Mutating a Nanobody Interface Against a GIY-YIG Domain

The target is a GIY-YIG domain-containing protein from a Dehalococcoidia bacterium, and the sequence used may be one domain of it. The family is named for a conserved sequence motif and includes many DNA-cutting enzymes.

Target sequence: MAKLRDTWLYELKDSNRIVYLGISNDPDDRVIQHRNAGKRFTHANVKSVALTRESAERREKEEIQRYQRQHGGRSPKYNRAKTY

The binder is a nanobody of 125 residues, numbered sequentially along its chain.

Starting binder sequence: EVQLVESGGGLVQPGGSLRLSCAASGVTFTNSVMGWFRQAPGKGREFVATHVIKGNTARTNYADSVKGRFTISRDNAGNSVYLQMNSLRAEDTAVYYCLFEPWTSGPFRKYYAYWGQGTQVTVSS

Predicted starting complex, target first:
Amino acid sequence: MAKLRDTWLYELKDSNRIVYLGISNDPDDRVIQHRNAGKRFTHANVKSVALTRESAERREKEEIQRYQRQHGGRSPKYNRAKTY
Amino acid sequence: EVQLVESGGGLVQPGGSLRLSCAASGVTFTNSVMGWFRQAPGKGREFVATHVIKGNTARTNYADSVKGRFTISRDNAGNSVYLQMNSLRAEDTAVYYCLFEPWTSGPFRKYYAYWGQGTQVTVSS
């Protein structure tokens, strides 16, 4: 059985800043969920073709690590572990 | 240029009703969210209701605090959204903002949020 390619990498942006990097099997719905949850962003972009879940998870980690290298080790605003 | 015009706000007694309207400027939208968010003084903007059109399907979502009291609907052209607010409470007092968030077709979709200027709803004895 061929592996299902139903997962996309996407980003939320506030102007030119990436504020979230994630994966979803329905980015259209997930972007709405982020909006309804009160996250602030001006726009969002799908950043990949459809991937297997495994490949998408790898890409997500790579993109967060790339962001961290460019930003002093910090994750995007909404990717940070929530400890209040 | 997308423009949103809200109307229908006002002063109403507890238990009363209002109907909010929001019209987006003249484009055909096959994939988009329209909806309502509200902001009370000193609070952040909170979700009220959304109506999503995606392909041939439509879906609504409501905040728990308004379920059973508020109804979102959208006209046949998809350019206007309405919020019927029944059994209004003092806690519903806020500026209500219209959201319009279309997205492009194709594999590398882009989602753009547009907000109206707001309409005041005041629920007071």
């Amino acid at each position: 059985m061929a592996k299902l390619r139903d997962t996309w990498l996407y980003e939320l942006k506030d102007s030119n800043r990436i504020v979230y990097l994630g994966i979803s099997n329905d980015p259209d719905d997930r972007v709405i969920q982020h909006r309804n949850a009160g996250k602030r962003f001006t726009h969002a972009n799908v950043k990949s073709v459809a991937l297997t879940r495994e490949s998408a998870e790898r890409r997500e980690k790579e993109e967060i690590q790339r962001y961290q290298r460019q930003h002093g080790g910090r994750s995007p605003k909404y990717n940070r572990a929530k400890t209040y | 240029e997308v423009q949103l015009v809200e109307s229908g706000g006002g002063l109403v007694q507890p238990g009363g009703s209002l109907r909010l309207s929001c019209a987006a400027s003249g484009v055909t939208f096959t994939n988009s969210v329209m909806g309502w968010f509200r902001q009370a003084p000193g609070k952040g903007r909170e979700f009220v209701a959304t109506h999503v059109i995606k392909g041939n399907t439509a879906r609504t979502n409501y905040a728990d605090s308004v379920k059973g009291r508020f109804t979102i609907s959208r006209d046949n052209a998809g350019n206007s959204v309405y919020l019927q607010m029944n059994s209004l409470r003092a806690e519903d007092t806020a500026v209500y903002y219209c959201l319009f968030e279309p997205w492009t077709s194709g594999p590398f979709r882009k989602y753009y949020a547009y907000w109206g200027q707001g309409t005041q709803v005041t629920v007071s004895s």

The site on the target combines a helix running from Pro27 to Asn36, a strand from Thr42 to Val46, and the loops beside them. Asp26, Asp28 and Asp29 make one end acidic, Val31 and Ile32 offer greasy surface, and Arg35 adds a positive charge. The starting nanobody met this site with CDR2, CDR3 and a few residues from CDR1 and the framework. Every structure and every effect on binding described here was computed by a prediction model, not measured. Variants were ranked by predicted binding, each against the working design, meaning the best one so far.

1. The first variant joined V52Y + W103R. In the starting nanobody, Val52 in CDR2 lay against the target's Ile32, while Trp103 in CDR3 hydrogen-bonded to the target's Asp28 and rested on Asp28 and Ile32. The double variant ranked better than the start and became the working design. Tyr52 kept the contact with Ile32, and Arg103 hydrogen-bonded to the backbone of Asp28. A positive side chain probably suits this acidic end of the target, but the two mutations were made together and their shares cannot be separated.

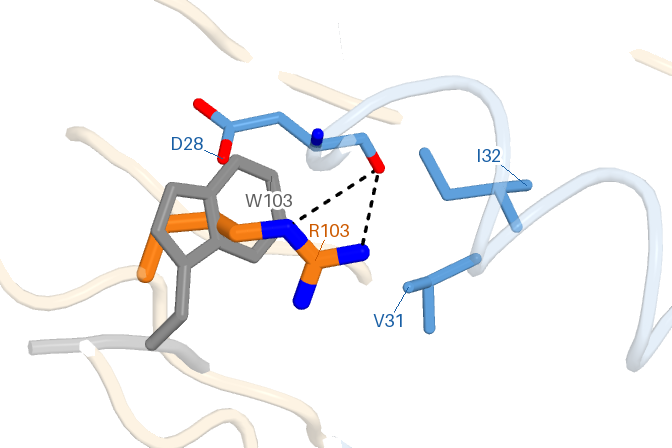
W103R in the binder, with the old side chain gray, the new one orange, and the target's Asp28, Val31 and Ile32 blue. Here and below, any dashes link polar atoms that lie close in one sampled model; the discussion ignores those that don't recur across predictions.

2. Next came Y111R + Y112I, both in CDR3. Tyr111 hydrogen-bonded to the target's Asp28 and sat against Asp28, Val31, Ala44 and Val46, with a backbone hydrogen bond to Ala44. Tyr112 lay against the target's His43. This variant ranked far worse, and the working design stayed as it was. Arg111 formed a salt bridge with Asp28 and kept the backbone bond, but its contacts with Val31, Ala44 and Val46 were gone. Ile112 still touched His43. The pair alone does not show which mutation did the harm.

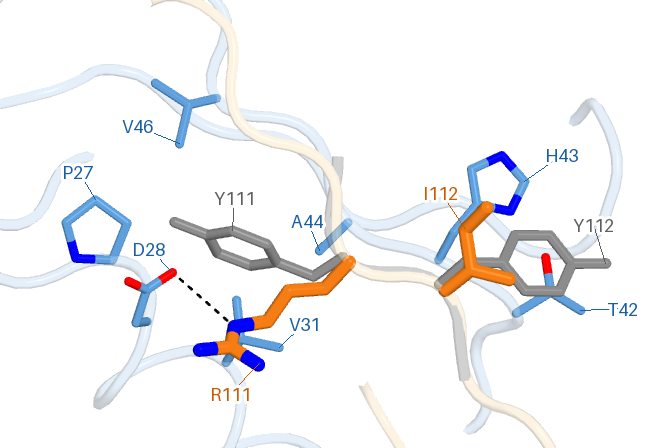
Y111R and Y112I in the binder, near the target's Asp28, Val31, His43, Ala44 and Val46.

3. T50Y changed a CDR2 residue, Thr50, that hydrogen-bonded to the target's Asn36. The variant ranked worse and was set aside. Tyr50 lay against the target's Ile32 and Asn36, but the hydrogen bond was lost, as were contacts from the binder's Lys110 and Trp115. The larger ring probably did not repay the loss of a small polar partner for Asn36.

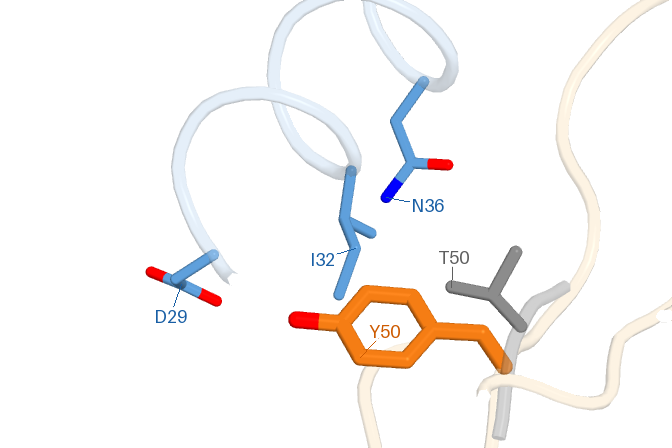
T50Y in the binder, with the target's Asp29, Ile32 and Asn36.

4. A113L enlarged a small CDR3 residue. Ala113 contributed a backbone hydrogen bond to Thr42 on the target's strand. With leucine there, the variant ranked far worse, so the working design did not change. Leu113 reached the target's Arg35, but the backbone bond to Thr42 disappeared. The added bulk was probably poorly accommodated beside the strand.

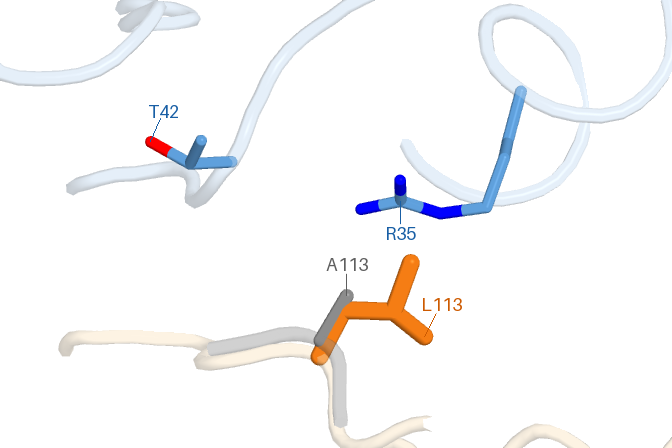
A113L in the binder, with the target's Arg35 and Thr42.

5. Y111R was then tried alone, with Tyr112 left in place. Tyr111 still had its hydrogen bond to the target's Asp28 and its broad contact with Val31, Ala44 and Val46. On its own the mutation was again expected to hurt badly, and it was not carried forward. Arg111 paired with Asp28 and kept the backbone bond to Ala44, yet the contacts with the three greasy residues were missing. A charged chain is likely a poor substitute for an aromatic ring here. Y111R was therefore enough to cause a large drop by itself, while the effect of Y112I remained unresolved.

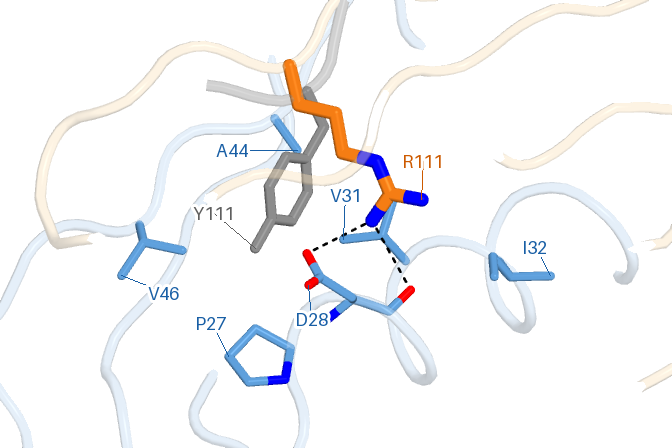
Y111R alone in the binder, near the target's Asp28, Val31, Ala44 and Val46.

6. Y112T replaced the CDR3 tyrosine that lay against the target's His43. The variant ranked better and became the new working design. Thr112 made only marginal contact with the target's Thr42 and His43, so the improvement came with less contact at this position, not more. The contacts do not explain it.

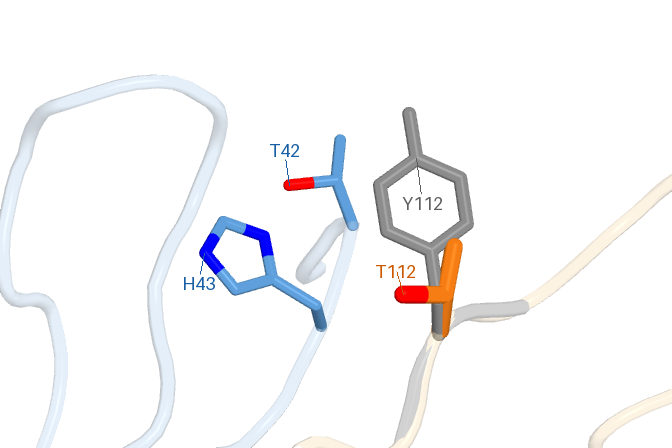
Y112T in the binder, with the target's Thr42 and His43.

7. Y52R returned to CDR2, where Tyr52 now hydrogen-bonded to the target's Asp28 and rested on Ile32. The variant ranked lower, and Tyr52 was retained. Arg52 touched the target's Asp29 and Ile32 and formed a salt bridge with Asp29. Nearby, the binder's Arg103 gained a salt bridge with Asp28 while Arg109 lost one. With charge pairs both made and broken, the contacts give no clear reason for the result.

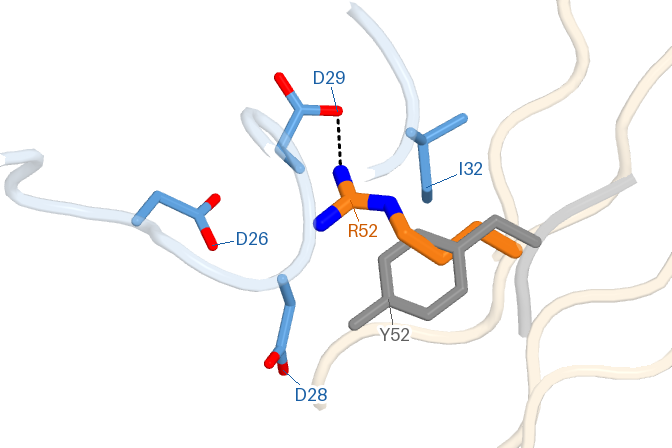
Y52R in the binder, with the target's Asp26, Asp28, Asp29 and Ile32.

8. Y52F removed only the hydroxyl of Tyr52, the group behind its hydrogen bond to the target's Asp28, and left the ring that lay on Ile32. The outcome was about level with the working design, which was kept. Phe52 rested on Asp28 and Ile32. The hydrogen bond probably added little to the predicted binding.

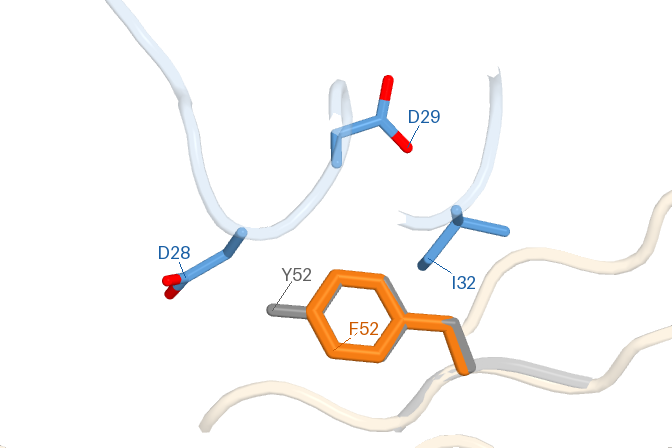
Y52F in the binder, with the target's Asp28, Asp29 and Ile32.

9. A113F put an aromatic ring where Ala113 made its backbone hydrogen bond to the target's Thr42. This variant ranked worse and was not adopted. Phe113 touched four target residues, Val31, Arg35, Phe41 and His43, but the bond to Thr42 was lost, and so was the contact between the binder's Leu99 and the target's Arg35. As with leucine, size at this position probably disturbed the fit along the strand.

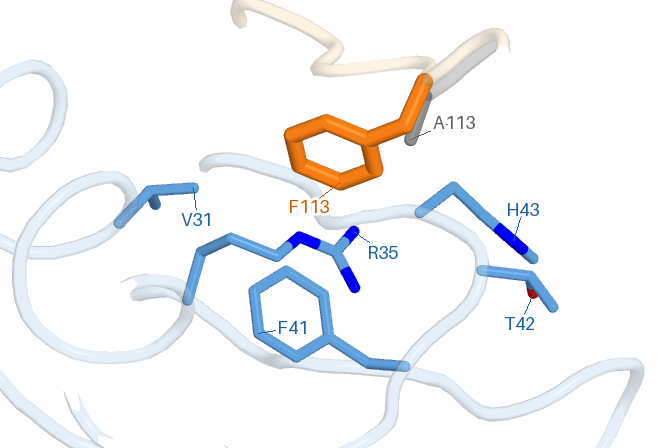
A113F in the binder, with the target's Val31, Arg35, Phe41, Thr42 and His43.

10. Y52K tested a positive charge at the CDR2 position where Tyr52 hydrogen-bonded to the target's Asp28 and lay on Ile32. No real change in rank followed, and the working design stood. Lys52 formed a salt bridge with the target's Asp29 but gave up the contact with Ile32, which the binder's Thr50 then touched. The new charge pair may roughly have offset what the tyrosine had supplied.

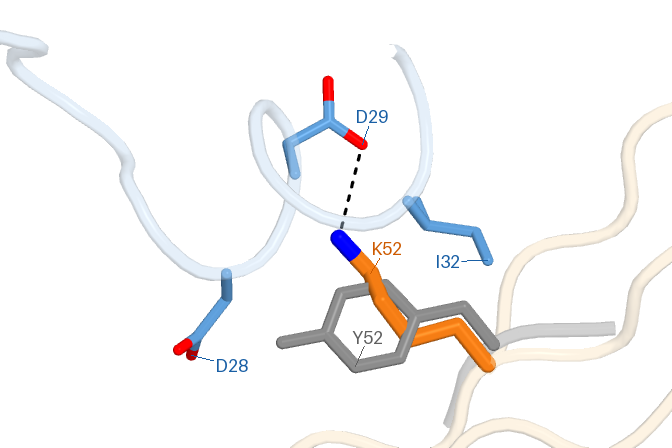
Y52K in the binder, with the target's Asp28, Asp29 and Ile32.

11. T50L + R59Y altered two CDR2 residues. Thr50 hydrogen-bonded to the target's Asn36, and Arg59 formed a salt bridge with Asp29. Together the mutations ranked far worse, and neither was kept. Leu50 had only slight contact with the target's Ile32, Arg35 and Asn36, and Tyr59 had no lasting contact at all. A polar partner and a charged one were both lost, which probably hurt, but the variant cannot say how much each contributed.

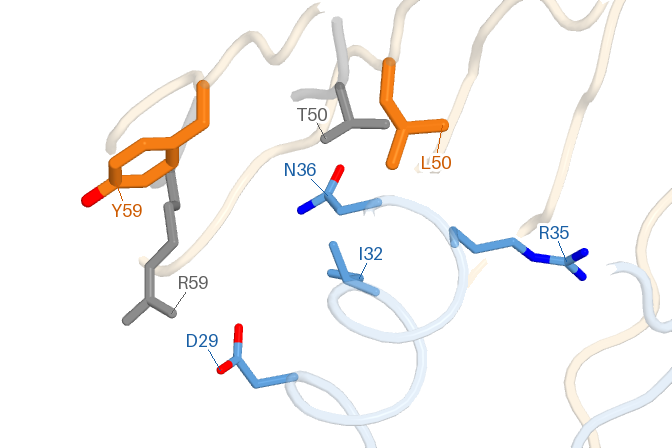
T50L and R59Y in the binder, with the target's Asp29, Ile32, Arg35 and Asn36.

12. P102R changed a CDR3 proline that had no lasting contact with the target. The variant ranked better and became the working design. Arg102 did not settle against the target either. Around it, the binder's Tyr52 now hydrogen-bonded to the target's Asp29, and Lys54 exchanged its salt bridge with Asp28 for one with Asp29. Added positive charge may favor this acidic region from a distance, but the contacts do not establish that.

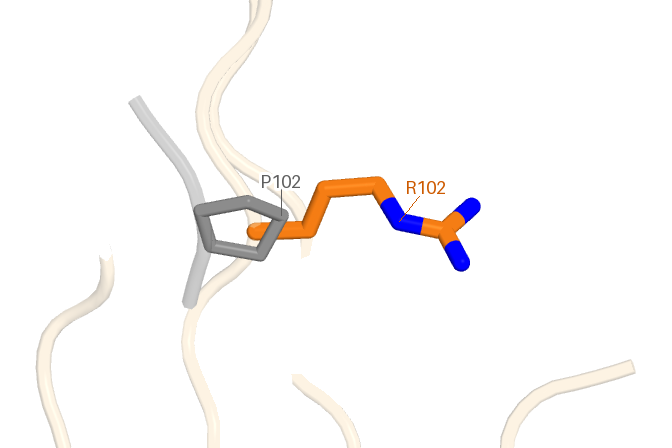
P102R in the binder, with no target residue close enough to be drawn.

13. Y111K placed a lysine at the CDR3 position where Tyr111 touched the target's Pro27, Asp28, Val31, Ala44 and Val46, hydrogen-bonded to Asp28 and made a backbone bond to Ala44. It ranked far worse, leaving the working design in place. The model did not settle on a trustworthy placement for this variant, so its new contacts cannot be read. The result fits the view that a flexible charged chain cannot replace the aromatic ring.

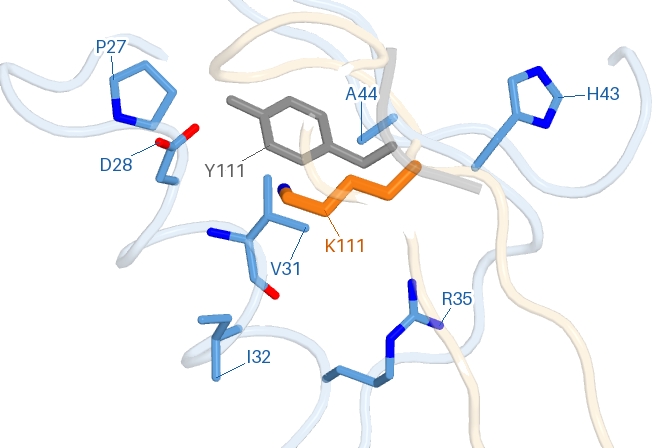
Y111K in the binder, laid onto the earlier design's pose, near the target's Asp28, Val31 and Ala44.

14. Y111F kept the ring of Tyr111 and removed the hydroxyl that hydrogen-bonded to the target's Asp28. Its rank was essentially unchanged, and tyrosine stayed. Phe111 still lay against Asp28, Val31, Ala44 and Val46 and kept the backbone bond to Ala44. The aromatic ring therefore probably matters more than the hydroxyl.

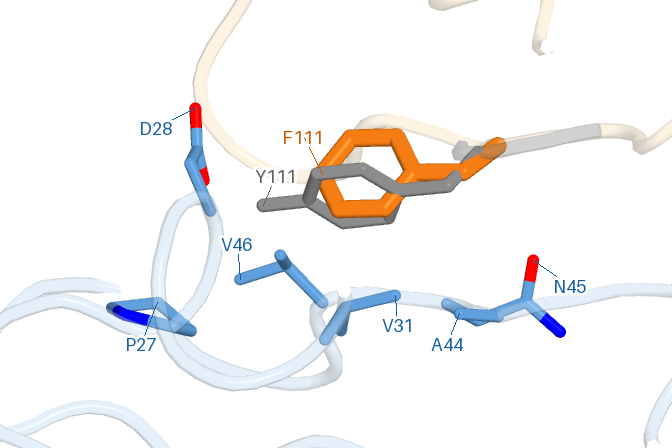
Y111F in the binder, with the target's Pro27, Asp28, Val31, Ala44 and Val46.

15. K54N took away a positive charge in CDR2. Lys54 formed salt bridges with the target's Asp26 and Asp29. The variant ranked worse, and lysine was retained. Asn54 hydrogen-bonded to the target's Asp28, but both salt bridges were gone. A neutral side chain is probably a weaker match for this acidic cluster.

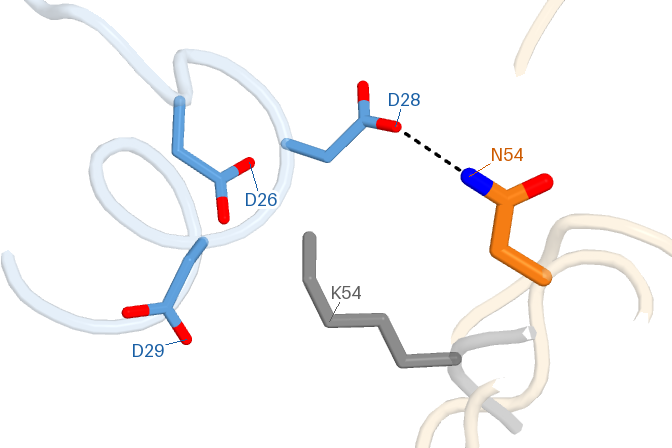
K54N in the binder, with the target's Asp26, Asp28 and Asp29.

16. L99F exchanged one greasy CDR3 side chain for another. Leu99 lay against the target's Arg35. The two versions ranked about the same, so the working design was not replaced. Phe99 rested on Arg35 as leucine had, which suggests that either shape can serve here.

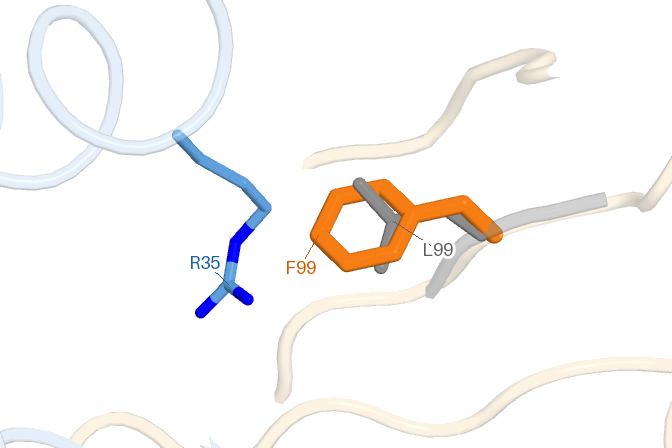
L99F in the binder, with the target's Arg35.

The best design overall was the one reached with P102R. It carried V52Y, W103R, Y112T and P102R, and it ranked far better than the starting nanobody, with a confidently predicted interface.

Final binder sequence: EVQLVESGGGLVQPGGSLRLSCAASGVTFTNSVMGWFRQAPGKGREFVATHYIKGNTARTNYADSVKGRFTISRDNAGNSVYLQMNSLRAEDTAVYYCLFERRTSGPFRKYTAYWGQGTQVTVSS

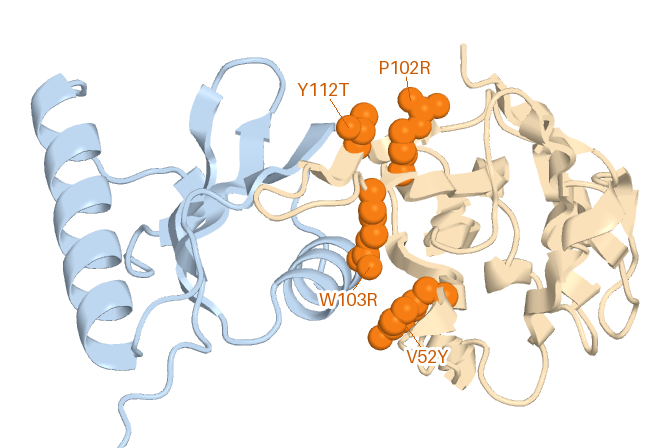
The whole final complex, with the target pale blue, the binder pale orange, and the side chains that differ from the start shown as orange spheres.

What this target wants from a binder, as far as the predictions show, begins with an aromatic ring at position 111, set against the target's Val31, Ala44 and Val46. Tyrosine and phenylalanine ranked alike there, while arginine and lysine ranked far worse. Position 113 favors a small residue: alanine kept its backbone bond to the target's Thr42, and both larger replacements lost it and ranked lower.

The acidic cluster of Asp26, Asp28 and Asp29 favors positive charge, most clearly Lys54. Arg103 and Arg109 also met Asp28, although Arg103 arrived together with V52Y and Arg109 was never varied. Charge does not help everywhere, as position 111 shows. Position 52 tolerated tyrosine, phenylalanine and lysine, but arginine ranked worse for no evident reason.

At position 50, threonine's hydrogen bond to the target's Asn36 appears worth keeping. T50Y supports this directly, while T50L was tested only alongside R59Y. Position 99 accepted leucine or phenylalanine against the target's Arg35. Threonine at 112 and arginine at 102 were both favored without contacts that explain why, so they are better treated as observations than as rules. The predictions advise against charge at 111, bulk at 113 and the loss of charge at 54.